Side-chain changes in a nanobody against a UBP-type domain

The target is a UBP-type domain-containing protein, or possibly one domain of it. Its site combines loops and a short helix near the amino terminus with strands that lie mostly near the carboxyl terminus.

Target sequence: MKSCSHLETITEPKPNTKGCEECLKMGDSWVHLRLCEECGHVGCCDDSKNKHATKHFHHTKHPIMRSLEPGETWGWCYVDEVMLDFS

Starting nanobody, 122 residues: QVQLVESGGALVQPGGSLRLSCAASGFTSSFLGSRWYRQAPGKEREWVAGINYRSGSTSYEDSVEGRFTISRDDARNTVYLQMNSLKPEDTAVYYCTKLSVDEDTNTIKYYWGQGTQVTVSS

Co-folded model of the target and the binder:
């Protein structure tokens, strides 16, 4: 199994907003939410029109996000391209 | 087995101070950080304070900033919450958490204590 080399960047931050931060400002919608585990940015997933979580990675290079959907414990490292489990 | 034990909760008058402790035993992998949460009767659990062990940065919920301080003692595997200028609305059960990683499975493990009661009453 490929190990993630960015696990120590996880800060377990408080989510900055209760929805996709950028979508809220522009009055748009999202499908599912992702939390940036370095800074607390909440962005919409890649099934959403705007894909703000992935755009946040490209802007900041913060490597790790986790799902904010109820019952989901998975996360993703964009840099190492591996799944994480927040169990 | 990792176990977290909170202590230091007490009955205190408004304006008073308390220091909560959260001690970890049953060593495993290194911890990445710790948080304090609180839950008042009939309310949802809310985040209070956090510390990132790698960077040393701390963060606080708005209503406690300036009054509460999170800190740690790595030699004792203990995290603290110093609570000053206590108010009746701070009454709650306080929980600590610690976060560790298992790099072999890319798993982030979340450990909780059982809580310590803080009561602020005149």
């Amino acid at each position: 199994m490929k190990s993630c080399s960015h696990l120590e960047t996880i800060t377990e931050p408080k989510p900055n907003t209760k929805g996709c931060e950028e979508c809220l400002k522009m009055g748009d919608s999202w499908v599912h939410l992702r939390l940036c585990e370095e800074c607390g940015h909440v962005g919409c997933c890649d099934d959403s029109k705007n894909k703000h979580a992935t755009k946040h990675f490209h802007h900041t290079k913060h490597p790790i996000m986790r799902s904010l959907e109820p019952g989901e414990t998975w996360g993703w490292c964009y840099v190492d391209e591996v799944m994480l489990d927040f169990s | 087995q990792v176990q977290l034990v909170e202590s230091g909760g007490a009955l205190v008058q408004p304006g008073g101070s308390l220091r909560l402790s959260c001690a970890a035993s049953g060593f495993t992998s290194s911890f990445l950080g710790s948080r304090w949460y609180r839950q008042a009767p009939g309310k949802e659990r809310e985040w209070v304070a956090g510390i990132n062990y790698r960077s040393g940065s701390t963060s606080y919920e708005d209503s406690v900033e300036g009054r509460f301080t999170i800190s740690r003692d790595d030699a004792r595997n203990t995290v603290y919450l110093q609570m000053n200028s206590l108010k009746p609305e701070d009454t709650a059960v306080y929980y600590c958490t610690k976060l560790s990683v298992d790099e072999d499975t890319n798993t982030i493990k979340y450990y909780w204590g059982q809580g310590t009661q803080v009561t602020v009453s005149s």

Each chain is numbered sequentially, without an antibody scheme. The target's helix supplies Leu7 and Glu8, the following loop Ile10, Thr11, Glu12 and Lys14, and the strands Arg66 and Val82 through Ser87. All three binding loops of the nanobody, CDR1 to CDR3, reach this surface. Every structure and effect described here is a computed prediction, plausible but untested by experiment. Each candidate is made from the running best, initially the starting design.

T105D puts a negative charge in CDR3, where Thr105 only grazes the target's Met1. The variant's predicted affinity seems lower than that of the running best. The model cannot place it reliably, so no contacts explain the loss, and threonine stays.

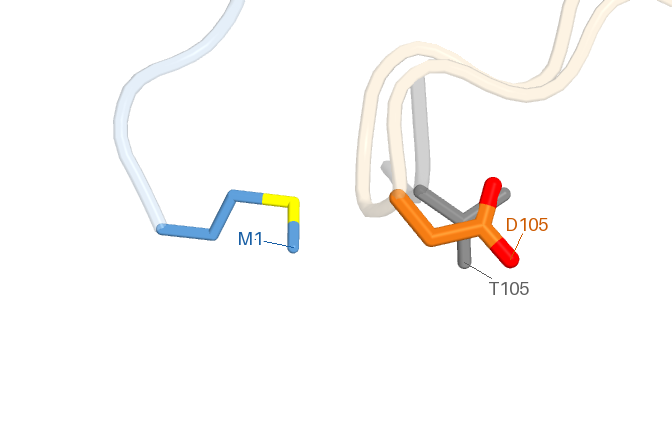
T105D is shown near target Met1, with the old side chain gray, the new one orange and the target blue. Here and below, any dashes link polar atoms that lie close in one sampled model; the discussion ignores those that don't recur across predictions.

L32Q/V101F replaces Leu32 of CDR1, which rests on target Glu8, and Val101 of CDR3, which rests on target Leu7. Together the changes are predicted to disfavor binding, and neither is kept. No dependable arrangement emerges, and the cost could lie in glutamine's polarity, phenylalanine's bulk or both.

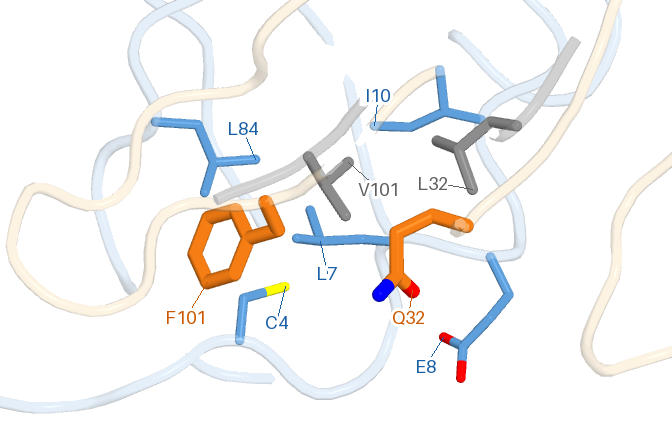
L32Q/V101F is shown with target Cys4, Leu7, Glu8, Ile10 and Leu84.

R54E/I108L alters Arg54 of CDR2, which lies against target Glu8, and Ile108 of CDR3, which contacts target Ile10 and Phe86. The modelled grip on the target loosens, and the pair is dropped. The complex is too uncertain to read, though a glutamate beside Glu8 might be repelled and leucine might fit differently.

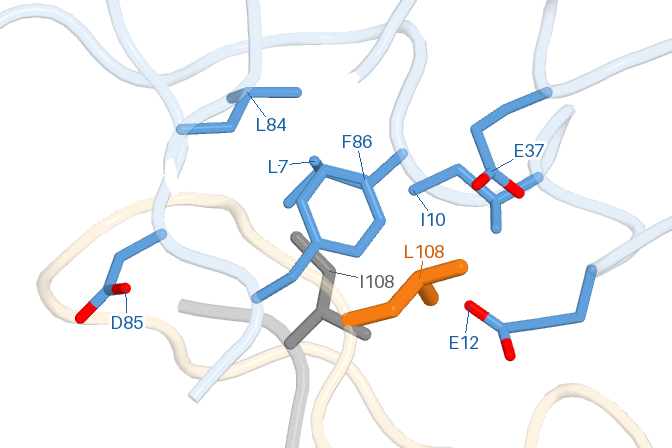
I108L, from R54E/I108L, is laid onto the earlier design's pose among target residues including Ile10, Asp85 and Phe86.

V101I adds one carbon to the binder's Val101, which touches target Leu7. Per the model, it probably leaves recognition intact. Isoleucine reaches both Leu7 and Glu8 on the helix, but the added contact appears to be worth little by itself, and the running best is unchanged.

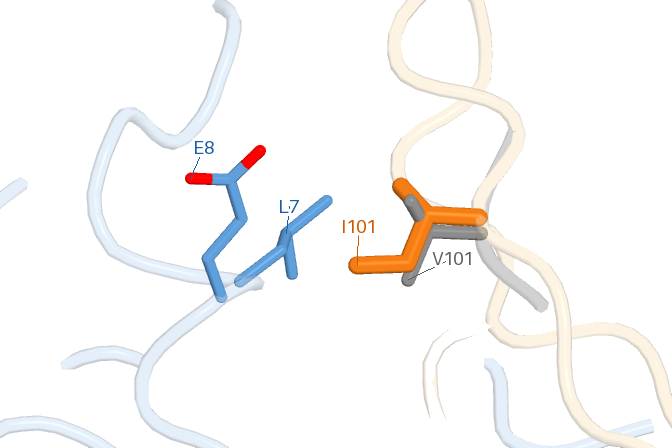
V101I is shown beside target Leu7 and Glu8.

R35H replaces Arg35 of CDR1, which lies along target Glu12 and hydrogen-bonds to its backbone. The expectation is that this weakens binding, so arginine is retained. The variant has no trustworthy placement; histidine, shorter and mostly uncharged, may be a poor partner for the acidic residue.

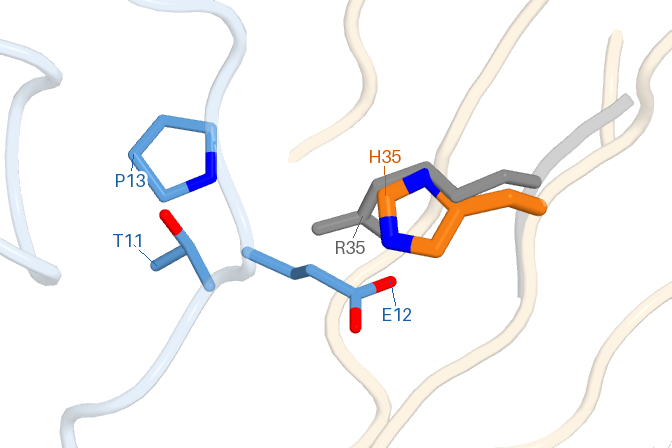
R35H is shown with target Thr11, Glu12 and Pro13.

I108L now comes alone. The binder's Ile108 sets its side chain against target Ile10 and Phe86 while its backbone pairs with those of Asp85 and Ser87. The variant is predicted to bind less strongly than the running best and is set aside. Its geometry is unresolved, but isoleucine branches next to the backbone, which favors an extended strand and may support this pairing. The change could account for the loss with R54E/I108L, leaving the effect of R54E unknown.

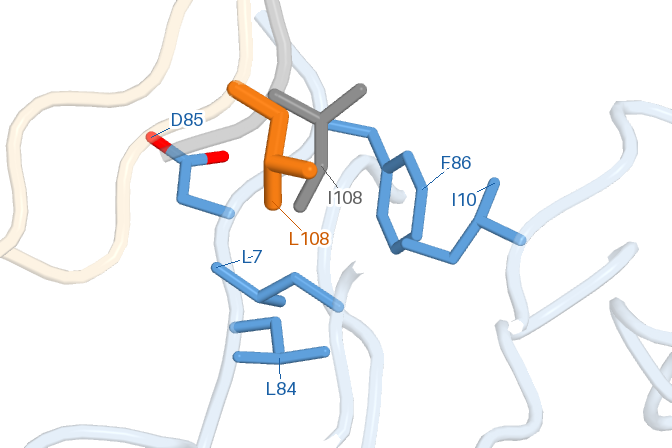
I108L is shown with target Leu7, Ile10, Leu84, Asp85 and Phe86.

V101I/E103Y alters CDR3 where Val101 touches target Leu7 and the backbone of Glu103 hydrogen-bonds to target Ser3. Its computed affinity appears higher, and it becomes the running best. Both new residues lie against Leu7 and Glu8, and Tyr103 also hydrogen-bonds to Glu8. Elsewhere, the binder's Asn52 loses its bond to the target's Ile10 backbone, and its Asn106 leaves Ser3. Since V101I alone is neutral, the gain probably comes from tyrosine, alone or helped by isoleucine: a ring that covers the helix replaces a negative charge near Glu8.

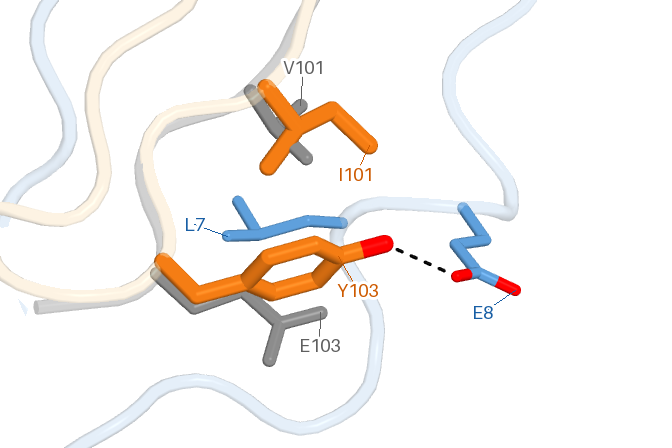
V101I/E103Y is shown beside target Leu7 and Glu8.

N106W replaces Asn106 of CDR3, which hydrogen-bonds to the target backbone at Lys2 and Cys4, touches Leu84 and pairs its own backbone with Asp85. The change is predicted to disfavor binding strongly and is discarded. No reliable complex results. Asparagine seems to tie the two ends of the target chain to the binder, a job for which a bulky indole is poorly shaped.

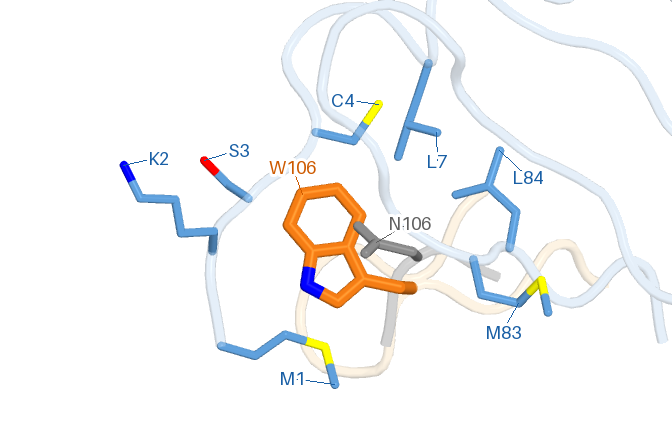
N106W is shown among target residues including Lys2, Cys4 and Leu84.

L32M gives an unbranched chain to the binder's position 32, where leucine now rests on target Ile10. The modelled grip neither tightens nor loosens, and leucine stays. Methionine makes the same contact and seems an equivalent hydrophobic partner. The binder's Arg35 also comes near the like charge of target Arg66.

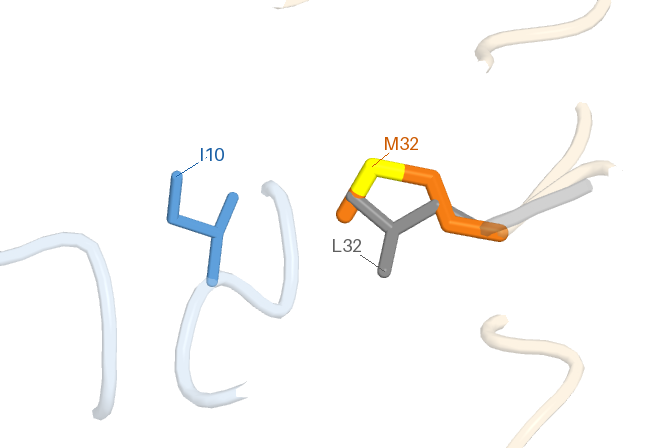
L32M is shown beside target Ile10.

R35K keeps the positive charge of the binder's Arg35, which still lies on target Glu12 and bonds to its backbone. Per the model, the change probably enhances recognition, and it is carried forward. Lys35 trades those contacts for a salt bridge with Glu12. Direct pairing of charges is the likely benefit, consistent with the poorer result for histidine.

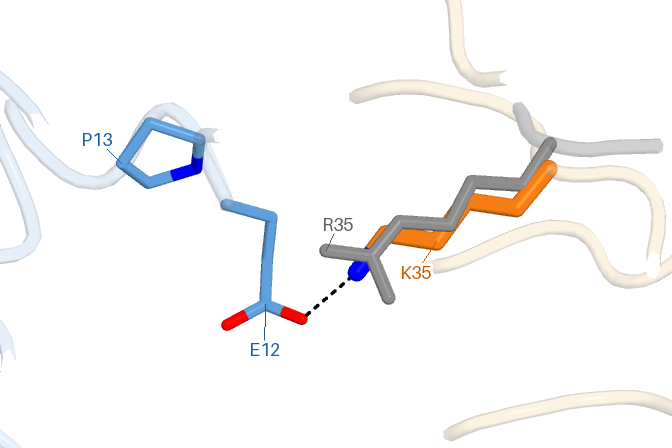
R35K is shown with target Glu12 and Pro13.

L32V shortens the binder's Leu32, which by now only brushes target Ile10 and Glu12. It is expected to weaken binding and is not adopted. Valine makes no lasting target contact. Although the binder's Lys35 settles against Glu12, its Ile101 leaves target Glu8 and its Tyr110 loses backbone pairing with target Ser87, suggesting that position 32 influences how the whole binder sits.

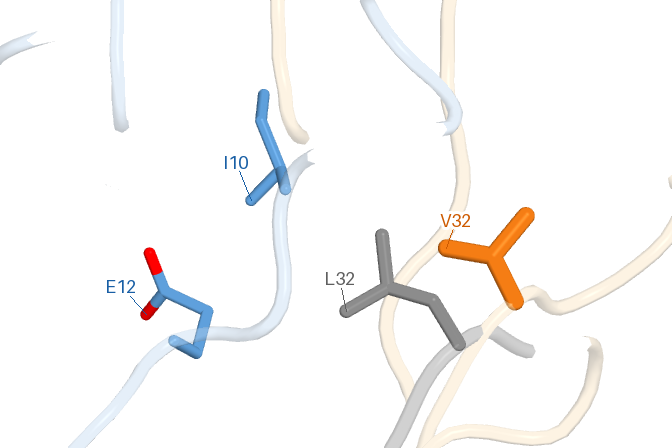
L32V is shown with target Ile10 and Glu12.

N106I/Y110H changes two CDR3 residues. Asn106 bonds to the target backbone at Lys2 and Cys4; Tyr110 hydrogen-bonds to target Glu12 and Arg66 and lies over Phe86 and Ser87. In the model, the variant seems to bind less strongly than the running best, which stands. Ile106 keeps the Asp85 pairing and touches more of the target, including Leu7 and Val82, but cannot make the amide's bonds. His110 holds Glu12 and Ser87 while losing Arg66 and Phe86. Either loss may outweigh the added packing.

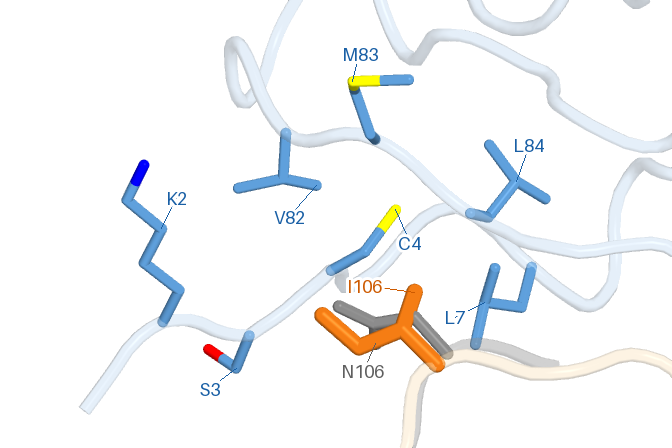
N106I, from N106I/Y110H, is shown among target residues including Lys2, Leu7, Val82 and Leu84.

I101L/Y110N replaces the binder's Ile101, on target Leu7 and Glu8, and its Tyr110, which spans target Glu12, Arg66, Phe86 and Ser87. Predicted affinity is lower, and neither change is kept. Leu101 preserves the helix contacts, whereas Asn110 retains only a bond to Glu12. Framework residues Tyr60 and Asp62 also lose a backbone hydrogen bond and a salt bridge, respectively, with target Lys14. The missing ring is the likelier cause, though it is not tested alone.

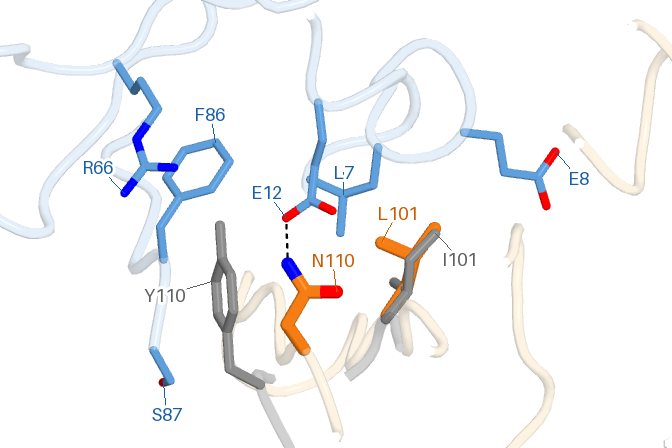
I101L/Y110N is shown with target Leu7, Glu8, Glu12, Arg66, Phe86 and Ser87.

T107S/Y110G trims Thr107 of CDR3, which rests on target Asp85, and removes the Tyr110 side chain that reaches target Glu12, Arg66 and Phe86. The pair is computed to disfavor binding heavily and is rejected. Ser107 merely skims Asp85 and Ser87, Gly110 hardly meets Ser87, and the framework bonds to target Lys14 disappear again. Lost packing and a more flexible backbone may both undermine the pairing of strands.

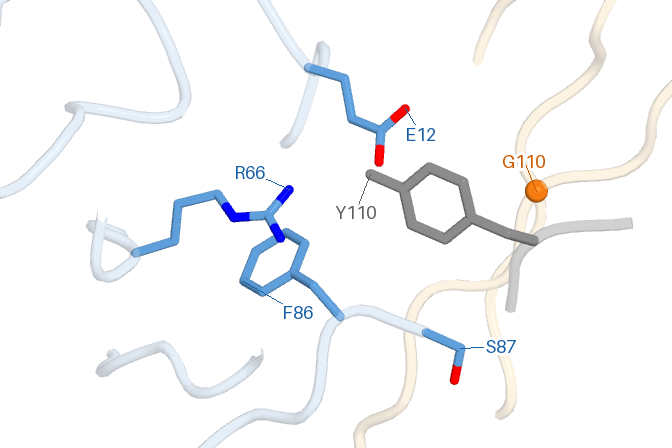
Y110G, from T107S/Y110G, is shown with target Glu12, Arg66, Phe86 and Ser87.

L32Y places an aromatic ring in CDR1, where Leu32 lightly touches target Ile10 and Glu12. The predicted grip loosens, so leucine remains. Yet tyrosine lies against both residues and hydrogen-bonds to Glu12, and the binder's Lys35 gains contact there too. These contacts do not explain the result.

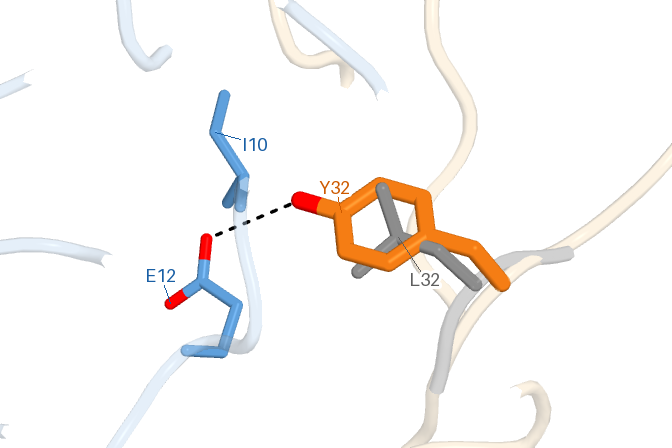
L32Y is shown beside target Ile10 and Glu12.

N52T replaces Asn52 of CDR2, which sits against target Thr11 and now hydrogen-bonds to its backbone. Per the model, it probably impairs recognition severely, and it is not retained. Threonine still touches Thr11 but lacks the bond, and the binder's backbone bonds to target Lys14 and Ser87 also go. Its hydroxyl presumably cannot reach as far as the amide, and new CDR1 contacts with target Glu8 and Glu12 do not compensate.

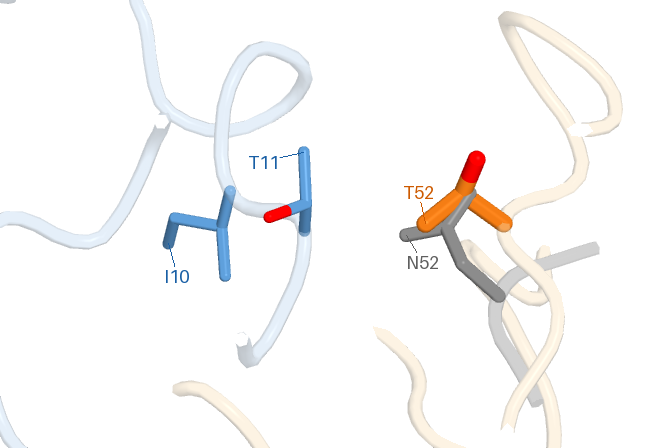
N52T is shown with target Ile10 and Thr11.

N52V/Y110R exchanges the binder's Asn52, bonded to the target's Thr11 backbone, and its Tyr110, bonded to target Glu12 and Arg66. The expectation is weaker binding, and the running best stands. Val52 touches Thr11 without a hydrogen bond. Arg110 forms a salt bridge with Glu12 but gives up Arg66, Phe86 and Ser87, while the framework loses contacts with target Lys14. The new charge pair apparently cannot repay the combined losses.

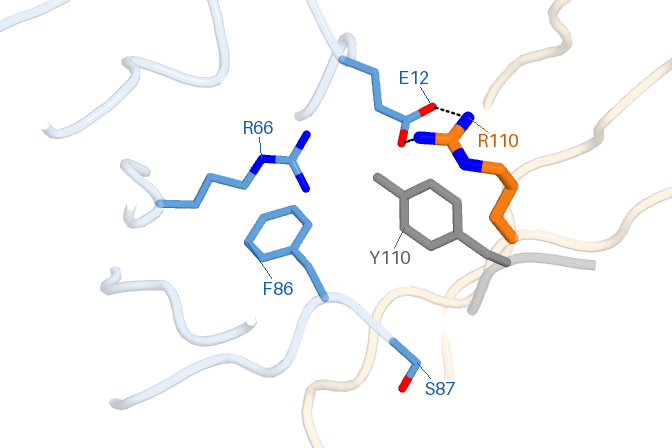
Y110R, from N52V/Y110R, is shown with target Glu12, Arg66, Phe86 and Ser87.

G33A adds a methyl group to Gly33 of CDR1, which has no persistent contact with the target. The variant is predicted to bind more strongly than the running best and replaces it. Alanine makes no persistent contact either, but nearby Lys35 now lies against target Glu12. The benefit may be indirect, with alanine restricting the loop's backbone and steadying the lysine.

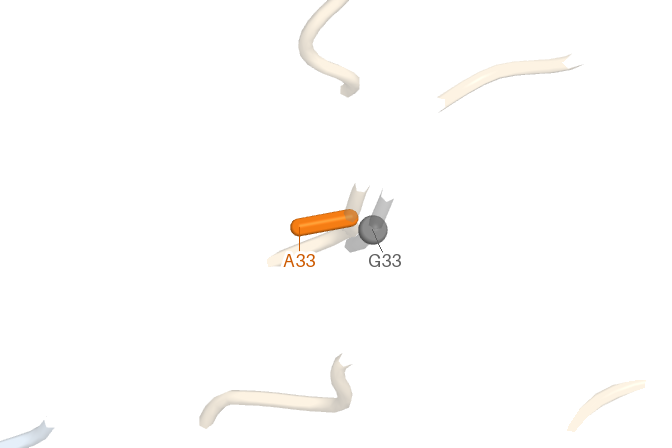
G33A is shown with no target residue close enough to be drawn.

The best design overall is G33A/R35K/V101I/E103Y. It is predicted to bind far better than the starting design, with moderate confidence in the modelled interface.

Final sequence: QVQLVESGGALVQPGGSLRLSCAASGFTSSFLASKWYRQAPGKEREWVAGINYRSGSTSYEDSVEGRFTISRDDARNTVYLQMNSLKPEDTAVYYCTKLSIDYDTNTIKYYWGQGTQVTVSS

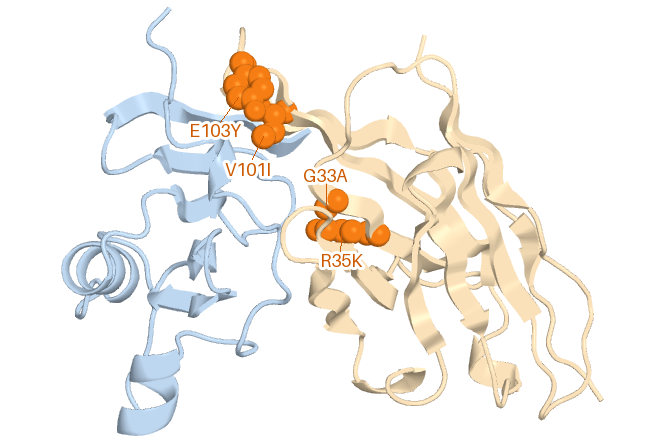
The whole final complex is shown with the target pale blue, the binder pale orange and the side chains that differ from the start as orange spheres.

The predictions favor a binder whose CDR3 pairs its backbone with the target's terminal strand. Along that stretch they prefer asparagine at 106 for bonds to the target backbone, isoleucine at 108 against target Ile10 and Phe86, and tyrosine at 110 to reach target Glu12, Arg66 and Phe86 together, although position 110 is only ever changed in pairs. Tyrosine at 103, accompanied by isoleucine at 101, covers the target's helix. In the other binder loops, the preferences are lysine at 35 for target Glu12, alanine at 33, and asparagine at 52 for the target's Thr11 backbone, with the framework meeting target Lys14.

The same predictions argue against tryptophan at binder position 106, threonine at 52, leucine at 108, histidine at 35, aspartate at 105, and trimming 107 and 110 together. Position 32 accepts leucine or methionine more readily than valine or tyrosine. Extra contact alone is a poor guide on this surface, where the favored side chains are those that preserve the hydrogen bonds to the target's backbone.